Engineer: The target is a 4-oxalocrotonate tautomerase-like domain-containing protein from Pseudomonadota.

Target sequence: MPMITLNLSRPLDPDTRRAVVRAVTDLTAEVLGKKRELTALAVGHVEHWSVGAEPAGEALTAFHLEVRVTAGTNTKPEKANYIAAVWQALDELVGPLHPASYIVVTDLPADSWGYAGETQEVRHVRSRMVV

Starting minibinder: MRTFESLRALMRYLAERAESGAEFRRFVRRASAWRRAHPDDADRPGFNPSKILTPEEIRRLFGGD

A model of the two together, with the target as the first chain:
């Protein structure tokens, strides 16, 4: 189940934050095929932002989004579509965007991460034994 | 008809009202295309939702259902 971190160079008012959270959560479910109810999203504001060692992120919204998923559960086309779709949604919600903003899809070995105190590997093996 | 301070303001409103992420994604694609075609007009106050929404969508999203 994915863990998403989104940091932006500017703070979001509550209404905009809700719109961003809904949009990113829905795209994660629909494009990456993840369970919406188990998608975690942390939104932060990073006060000091630089690109090319120069201050950035005031006139254009800079951001970094990382979605962590279990390796082998998403294809290259799904990842590419997610990166494009999230970019377009963020541009329309909080843009104009700084072009040196990054969306990262991180594949993690199933035995190297988890939630509620268990690895994704243990949860996968258990689900197969019960189904 | 309700107008918005900008296309982005409309999009923030639509993010909370779309029936699904797929519908919102369609709105995003229309908004991106319209902004590309009319780069100076998207940020003007009084943005009319009819620029990117169909009459049926407007009735559903704004018409009191």
């Amino acid at each position: 189940m994915p863990m998403i971190t989104l940091n932006l160079s500017r703070p979001l008012d509550p209404d905009t934050r809700r719109a961003v959270v809904r949009a990113v959560t829905d795209l994660t479910a629909e494009v990456l095929g993840k369970k919406r109810e188990l998608t975690a999203l942390a939104v932060g504001h990073v006060e000091h932002w630089s690109v090319g060692a120069e201050p950035a992120g005031e006139a254009l919204t800079a951001f970094h989004l990382e979605v962590r998923v279990t390796a082998g559960t998403n294809t290259k086309p799904e990842k590419a579509n997610y990166i494009a779709a999230v970019w377009q949604a963020l541009d329309e919600l909080v843009g104009p965007l700084h072009p040196a903003s990054y969306i990262v899809v991180t594949d993690l070995p199933a035995d190297s991460w988890g939630y509620a105190g268990e690895t994704q590997e243990v949860r996968h093996v258990r689900s197969r034994m019960v189904v | 008809m309700r107008t918005f301070e900008s296309l982005r303001a409309l999009m923030r409103y639509l993010a909370e009202r779309a029936e699904s992420g797929a519908e919102f994604r369609r709105f995003v694609r229309r908004a991106s295309a319209w902004r590309r075609a009319h780069p100076d007009d998207a940020d003007r106050p009084g943005f009319n939702p009819s620029k990117i929404l169909t009459p049926e969508e407007i009735r559903r999203l704004f018409g009191g259902d």

Analyst: Every structure and change in binding discussed here is predicted, not measured.

Engineer: With the starting design as the template, would M11N/R35H make the binder better?

Analyst: Probably not; it looks far worse. Binder M11 rests against target E92, and R35 forms a salt bridge with it. The variant adopts a different pose, with both new residues hydrogen-bonding to target E30 instead. Losing the hold on E92 may explain this, but neither mutation can be blamed alone.

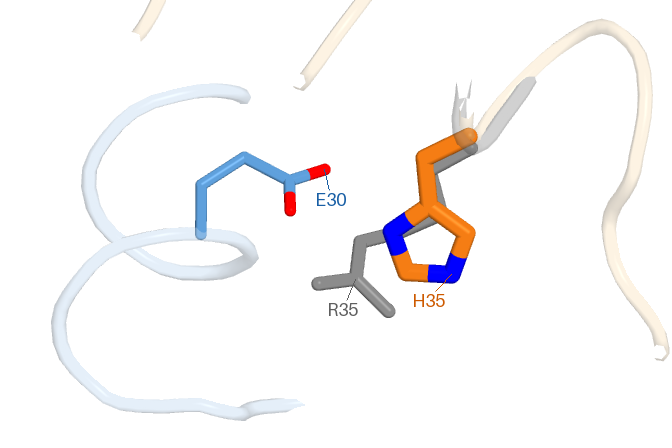
R35H near target E30, with the old binder laid onto the new pose; the old side chain is gray, the new one orange and target residues blue. Dashes in these pictures mark polar contacts in a single prediction; only those that persist from model to model count as bonds in the text.

Engineer: Is the A18I variant a stronger binder?

Analyst: No, it is predicted to be weaker. This loop position keeps its backbone hydrogen bond to target R22, but nearby binder E16 loses its own. The branched side chain may disturb the end of helix 1.

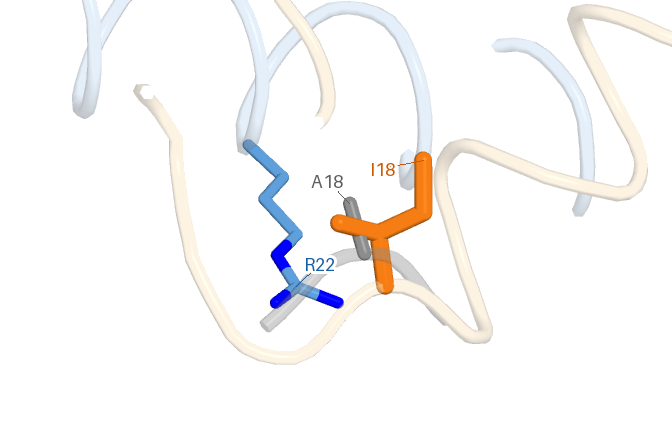
A18I beside target R22.

Engineer: True or false: R17H/W34F would outperform the template.

Analyst: False; the predictions are about level. Binder R17 only grazes target R22, and H17 makes no lasting contact. Neither aromatic residue at binder position 34 engages the target, so little changes at the interface. The template stays.

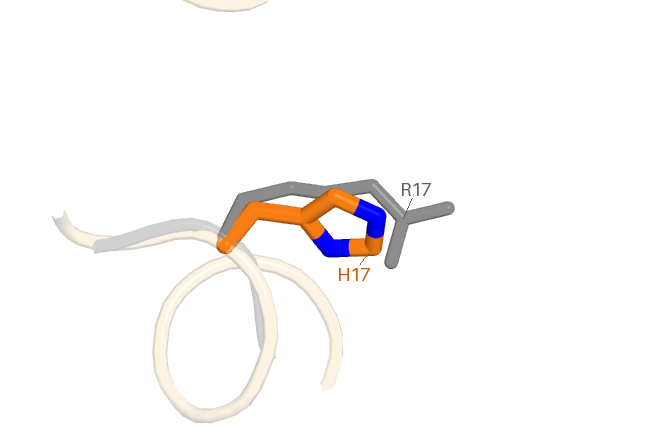
R17H, with no target residue close enough to draw.

Engineer: How does R8V/R35D affect recognition of the target?

Analyst: Predicted recognition suffers badly. Binder R8 hydrogen-bonds to the backbone of target D91 and G95 and pairs with D91's charge, while binder R35 pairs with target E92. The variant has no reliable pose. Plausibly, valine cannot replace those polar contacts and aspartate is repelled by the acidic patch.

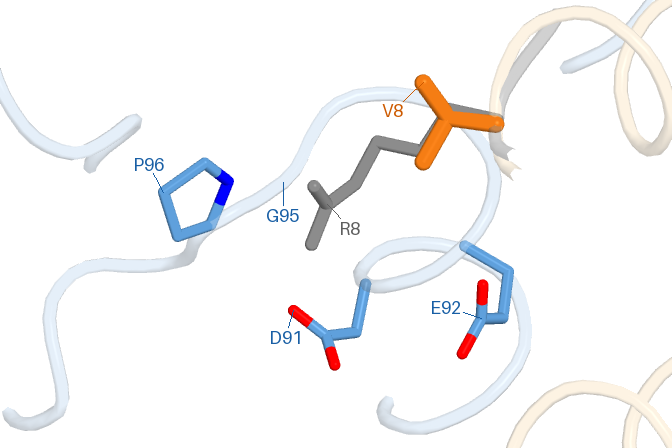
R8V laid onto the earlier pose, with target D91, E92, G95 and P96.

Engineer: Would E16Q improve the binder?

Analyst: Probably not; it looks unchanged, so E16 stays. Glutamine trades the salt bridge with target R18 for packing and a hydrogen bond to that residue's backbone, keeping its own backbone bond to target R22. The charge seems dispensable when other contacts replace it.

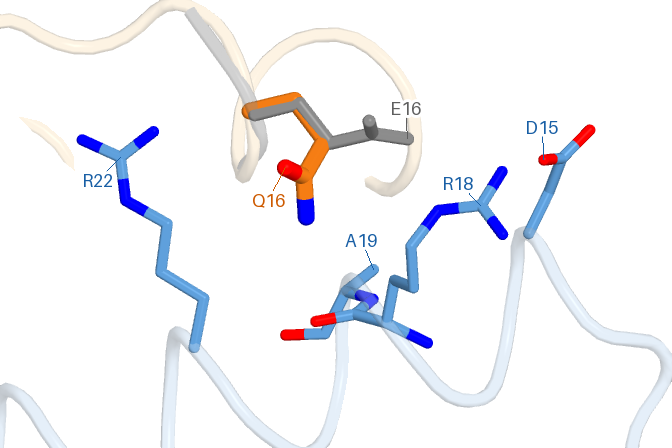
E16Q among target D15, R18, A19 and R22.

Engineer: Does R12I/R29S bind more strongly?

Analyst: Yes, it is predicted to, and it becomes the template. In helix 1, binder R12 touches target T16 and L93, whereas I12 lies against target D15, T16 and A19. Binder R29 only brushes target Q88, and S29 has no stable contact. Binder R8 also shifts, losing its salt bridge to target D91 but gaining a bond to E92's backbone. A compact hydrophobic residue at 12 may fit the target helix better, though this round doesn't separate the mutations.

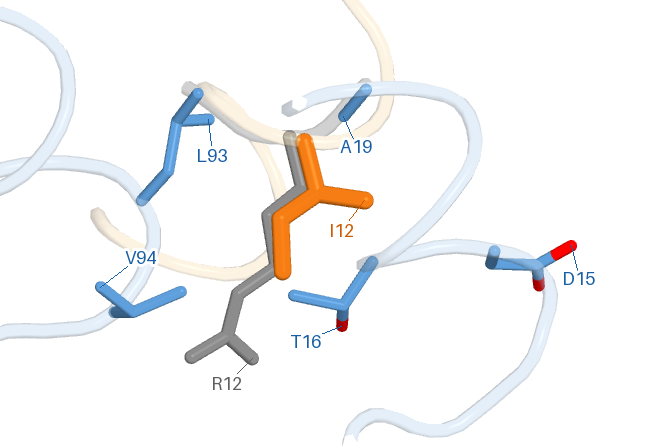
R12I with target D15, T16, A19, L93 and V94.

Engineer: True or false: A18I/F24P would beat this template.

Analyst: False; it is expected to fall far short. Binder F24 sits against target A23 and L93, and the variant finds no convincing pose. Proline removes that aromatic packing and probably distorts helix 2, while A18I is already unfavorable alone.

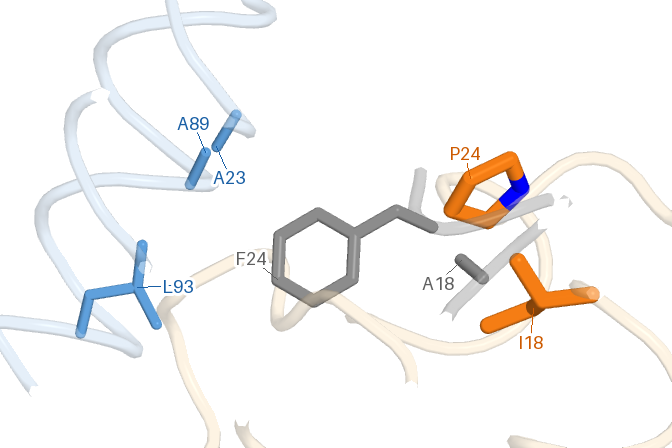
A18I/F24P laid onto the earlier pose, with target A23, A89 and L93.

Engineer: What does R8Y/R35H do to recognition?

Analyst: It drops sharply in the prediction. No dependable pose remains once the binder gives up R8, bonded to the backbone of target D91, E92 and G95, and R35, paired with target E92. Tyrosine and mostly neutral histidine are likely poor substitutes for arginine at this acidic helix end.

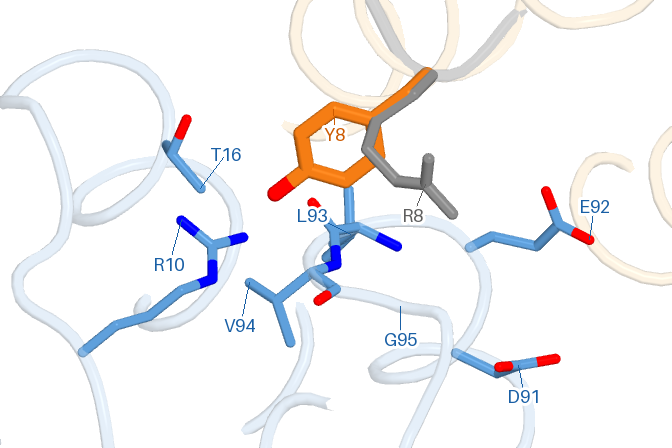
R8Y laid onto the earlier pose, near target residues including D91, E92, L93 and G95.

Engineer: Would M11L make the binder better?

Analyst: Probably not; it looks worse. Leucine presses against target E92, which methionine now only skims. However, binder F24 loses target L93, binder A31 loses target E92, and binder E16 loses its bond to target R22. The branched side chain may nudge its neighbors out of place.

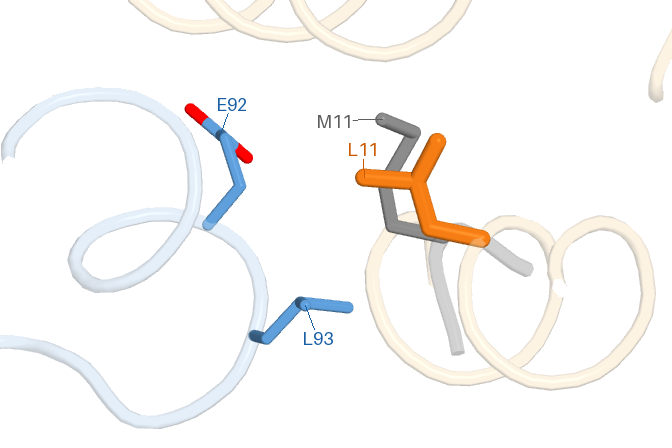
M11L beside target E92 and L93.

Engineer: Is M11L/E16L a stronger binder?

Analyst: No, its computed binding is weaker. Binder L11 again meets target E92. Binder L16 still lies against target R18, but without the salt bridge or the backbone bond to target R22. Since M11L is unfavorable alone, E16L's share is unclear.

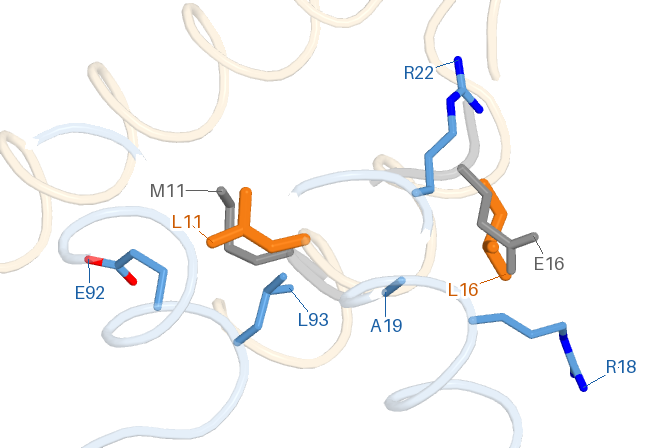
M11L/E16L with target R18, A19, R22, E92 and L93.

Engineer: True or false: E16A would outperform the template.

Analyst: False; it is predicted to underperform. Alanine keeps the backbone bond to target R22 but loses both packing and charge pairing with target R18. Given the earlier tie with glutamine, this position seems to need a side chain long enough to reach that arginine.

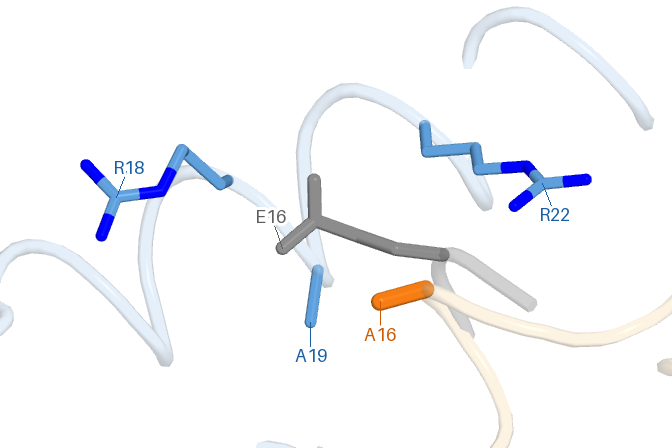
E16A near target R18, A19 and R22.

Engineer: Can you help me understand the effect of A31E?

Analyst: Modelled recognition suffers greatly. Binder A31, in helix 2, nestles against target E92, and the variant cannot be placed with confidence. Glutamate probably brings both crowding and like-charge repulsion.

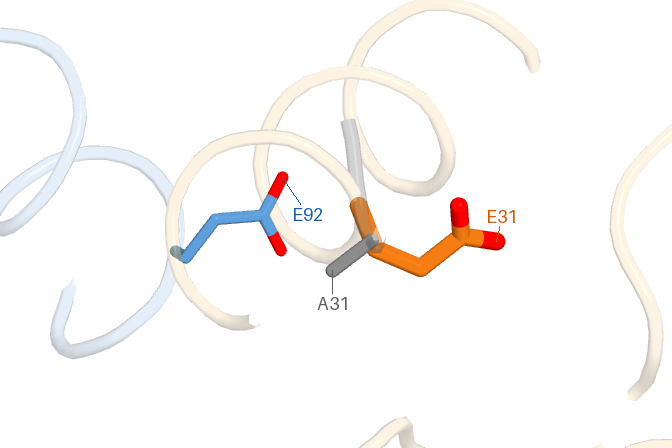
A31E laid onto the earlier pose, beside target E92.

Engineer: Would A18S/S32R improve the binder?

Analyst: Probably, yes, and it becomes the template. Binder S18 preserves the backbone bond to target R22. Where binder S32 offers just a backbone bond to target E92, R32 lies along target Q88, D91 and E92 and forms salt bridges with both acids. That charge match is a likely reason, although neither mutation appears alone.

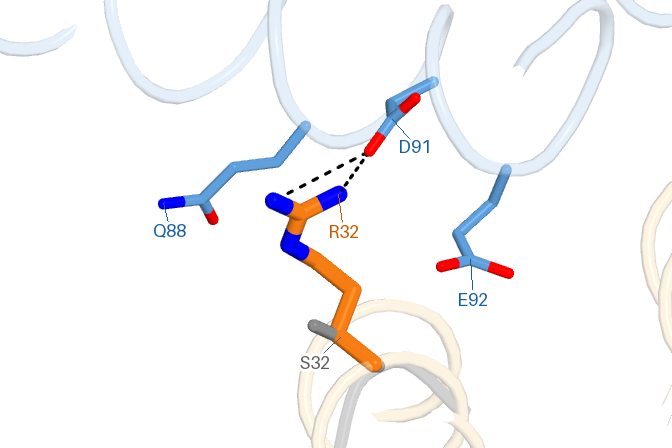
S32R with target Q88, D91 and E92.

Engineer: Does E16G/F24H bind more tightly?

Analyst: No, it is predicted to be much weaker. Binder G16 loses target R18, while H24 loses target L93 and scarcely reaches A23. Binder I12 also parts from target A19. Glycine may loosen helix 1, and polar histidine probably suits the hydrophobic patch less well than phenylalanine.

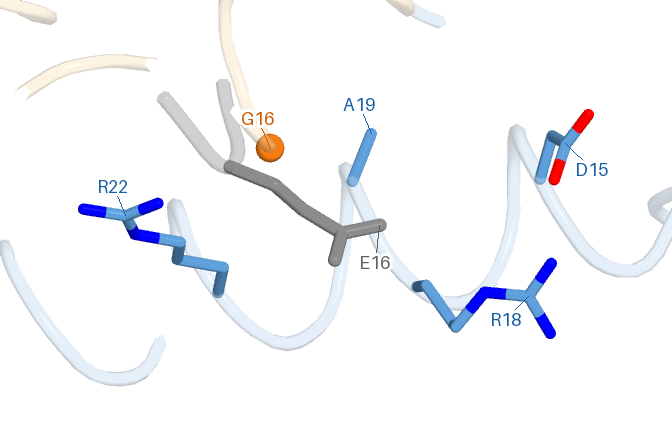
E16G among target D15, R18, A19 and R22.

Engineer: True or false: R25H would beat the template.

Analyst: False; the two are expected to tie, so the template stays. Binder R25, in helix 2, leans on target L27 and A85, and histidine keeps only A85. Arginine makes no salt bridge here, which may be why it is replaceable.

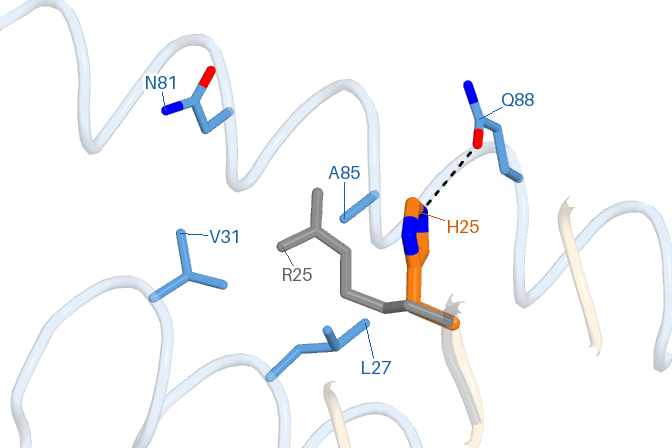
R25H near target L27, V31, N81, A85 and Q88.

Engineer: How does R25M affect recognition?

Analyst: Predicted recognition improves, and M25 joins the template. Methionine touches target L27 and A85 just as arginine does, so the contacts alone don't explain the gain. A flexible, uncharged chain may be easier to bury against these nonpolar residues.

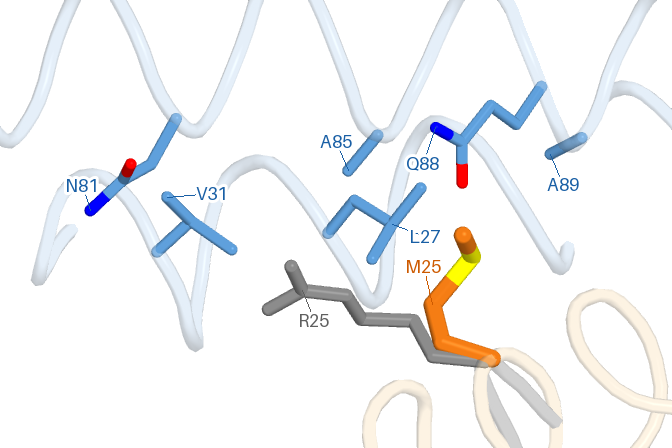
R25M among target residues including L27, A85 and A89.

Engineer: Would R8T/A31K make the binder better?

Analyst: Probably not; it looks far worse. Binder K31 gains a salt bridge with target E92, which A31 now hardly touches. But binder T8 loses arginine's bonds to the backbone of target D91, E92 and G95, and binder V28 slips off target Q88 and A89. The new charge pair apparently cannot compensate, and lysine's bulk may itself contribute.

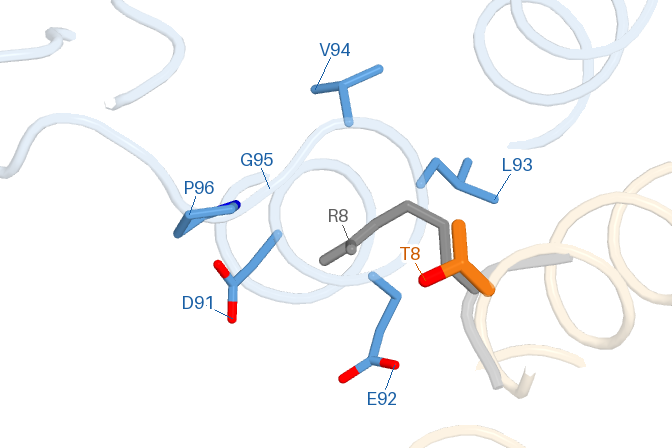
R8T beside target residues D91 through P96.

Engineer: Is M11L/A31I a stronger binder?

Analyst: No, the prediction is weaker binding. Binder L11 sits more firmly on target E92 and L93, while I31, like alanine, only grazes E92. Binder E16 loses its packing against target R18. M11L could account for the decline, leaving A31I's effect uncertain.

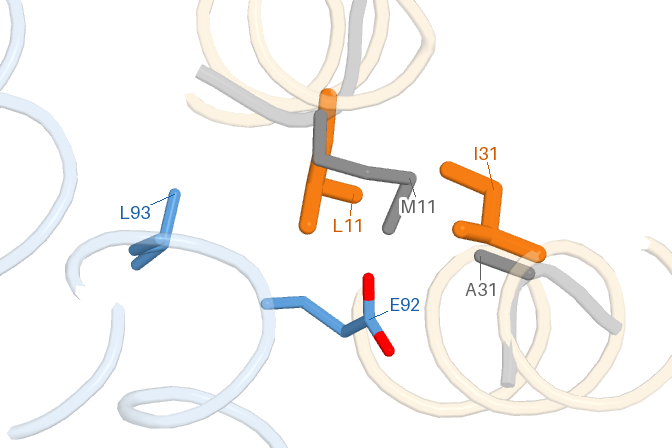
M11L/A31I with target E92 and L93.

Engineer: Which design comes out best overall?

Analyst: The one carrying R12I/A18S/R25M/R29S/S32R. It is predicted to bind far better than the start, with a confidently modelled interface.

Its sequence: MRTFESLRALMIYLAERSESGAEFMRFVSRARAWRRAHPDDADRPGFNPSKILTPEEIRRLFGGD

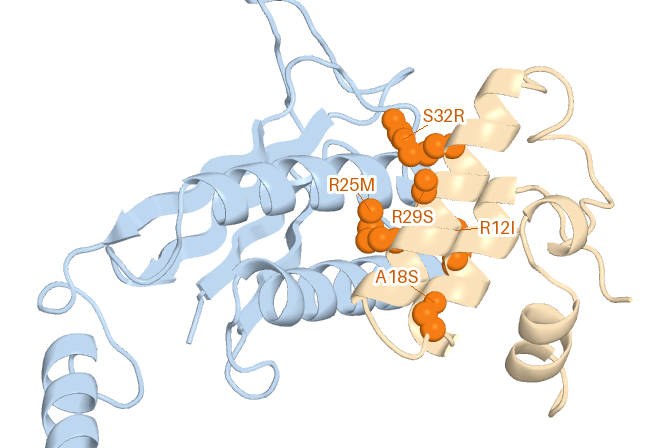
The final complex, with the target pale blue, the binder pale orange and side chains that differ from the start as orange spheres.

Engineer: What does this target want from a binder?

Analyst: The predictions favor arginines around the target's acidic helix end: binder R8 bonding to the backbone of target D91, E92 and G95, binder R32 pairing with both acids, and binder R35 with E92. They also favor hydrophobic packing, with binder I12 and A15 at target A19, binder F24 on target A23 and L93, binder M25 on target L27 and A85, and binder V28 on target Q88 and A89.

Binder position 16 does best with glutamate or glutamine reaching target R18, and binder position 18 with a small residue. Both use their backbones to bond to target R22, as binder G21 and A22 do to target E30.

On the binder, the predictions disfavor leucine at 11, alanine at 16, isoleucine at 18 and especially glutamate at 31. Every variant replacing R8, F24 or R35 also fares far worse, though that evidence comes only from paired mutations.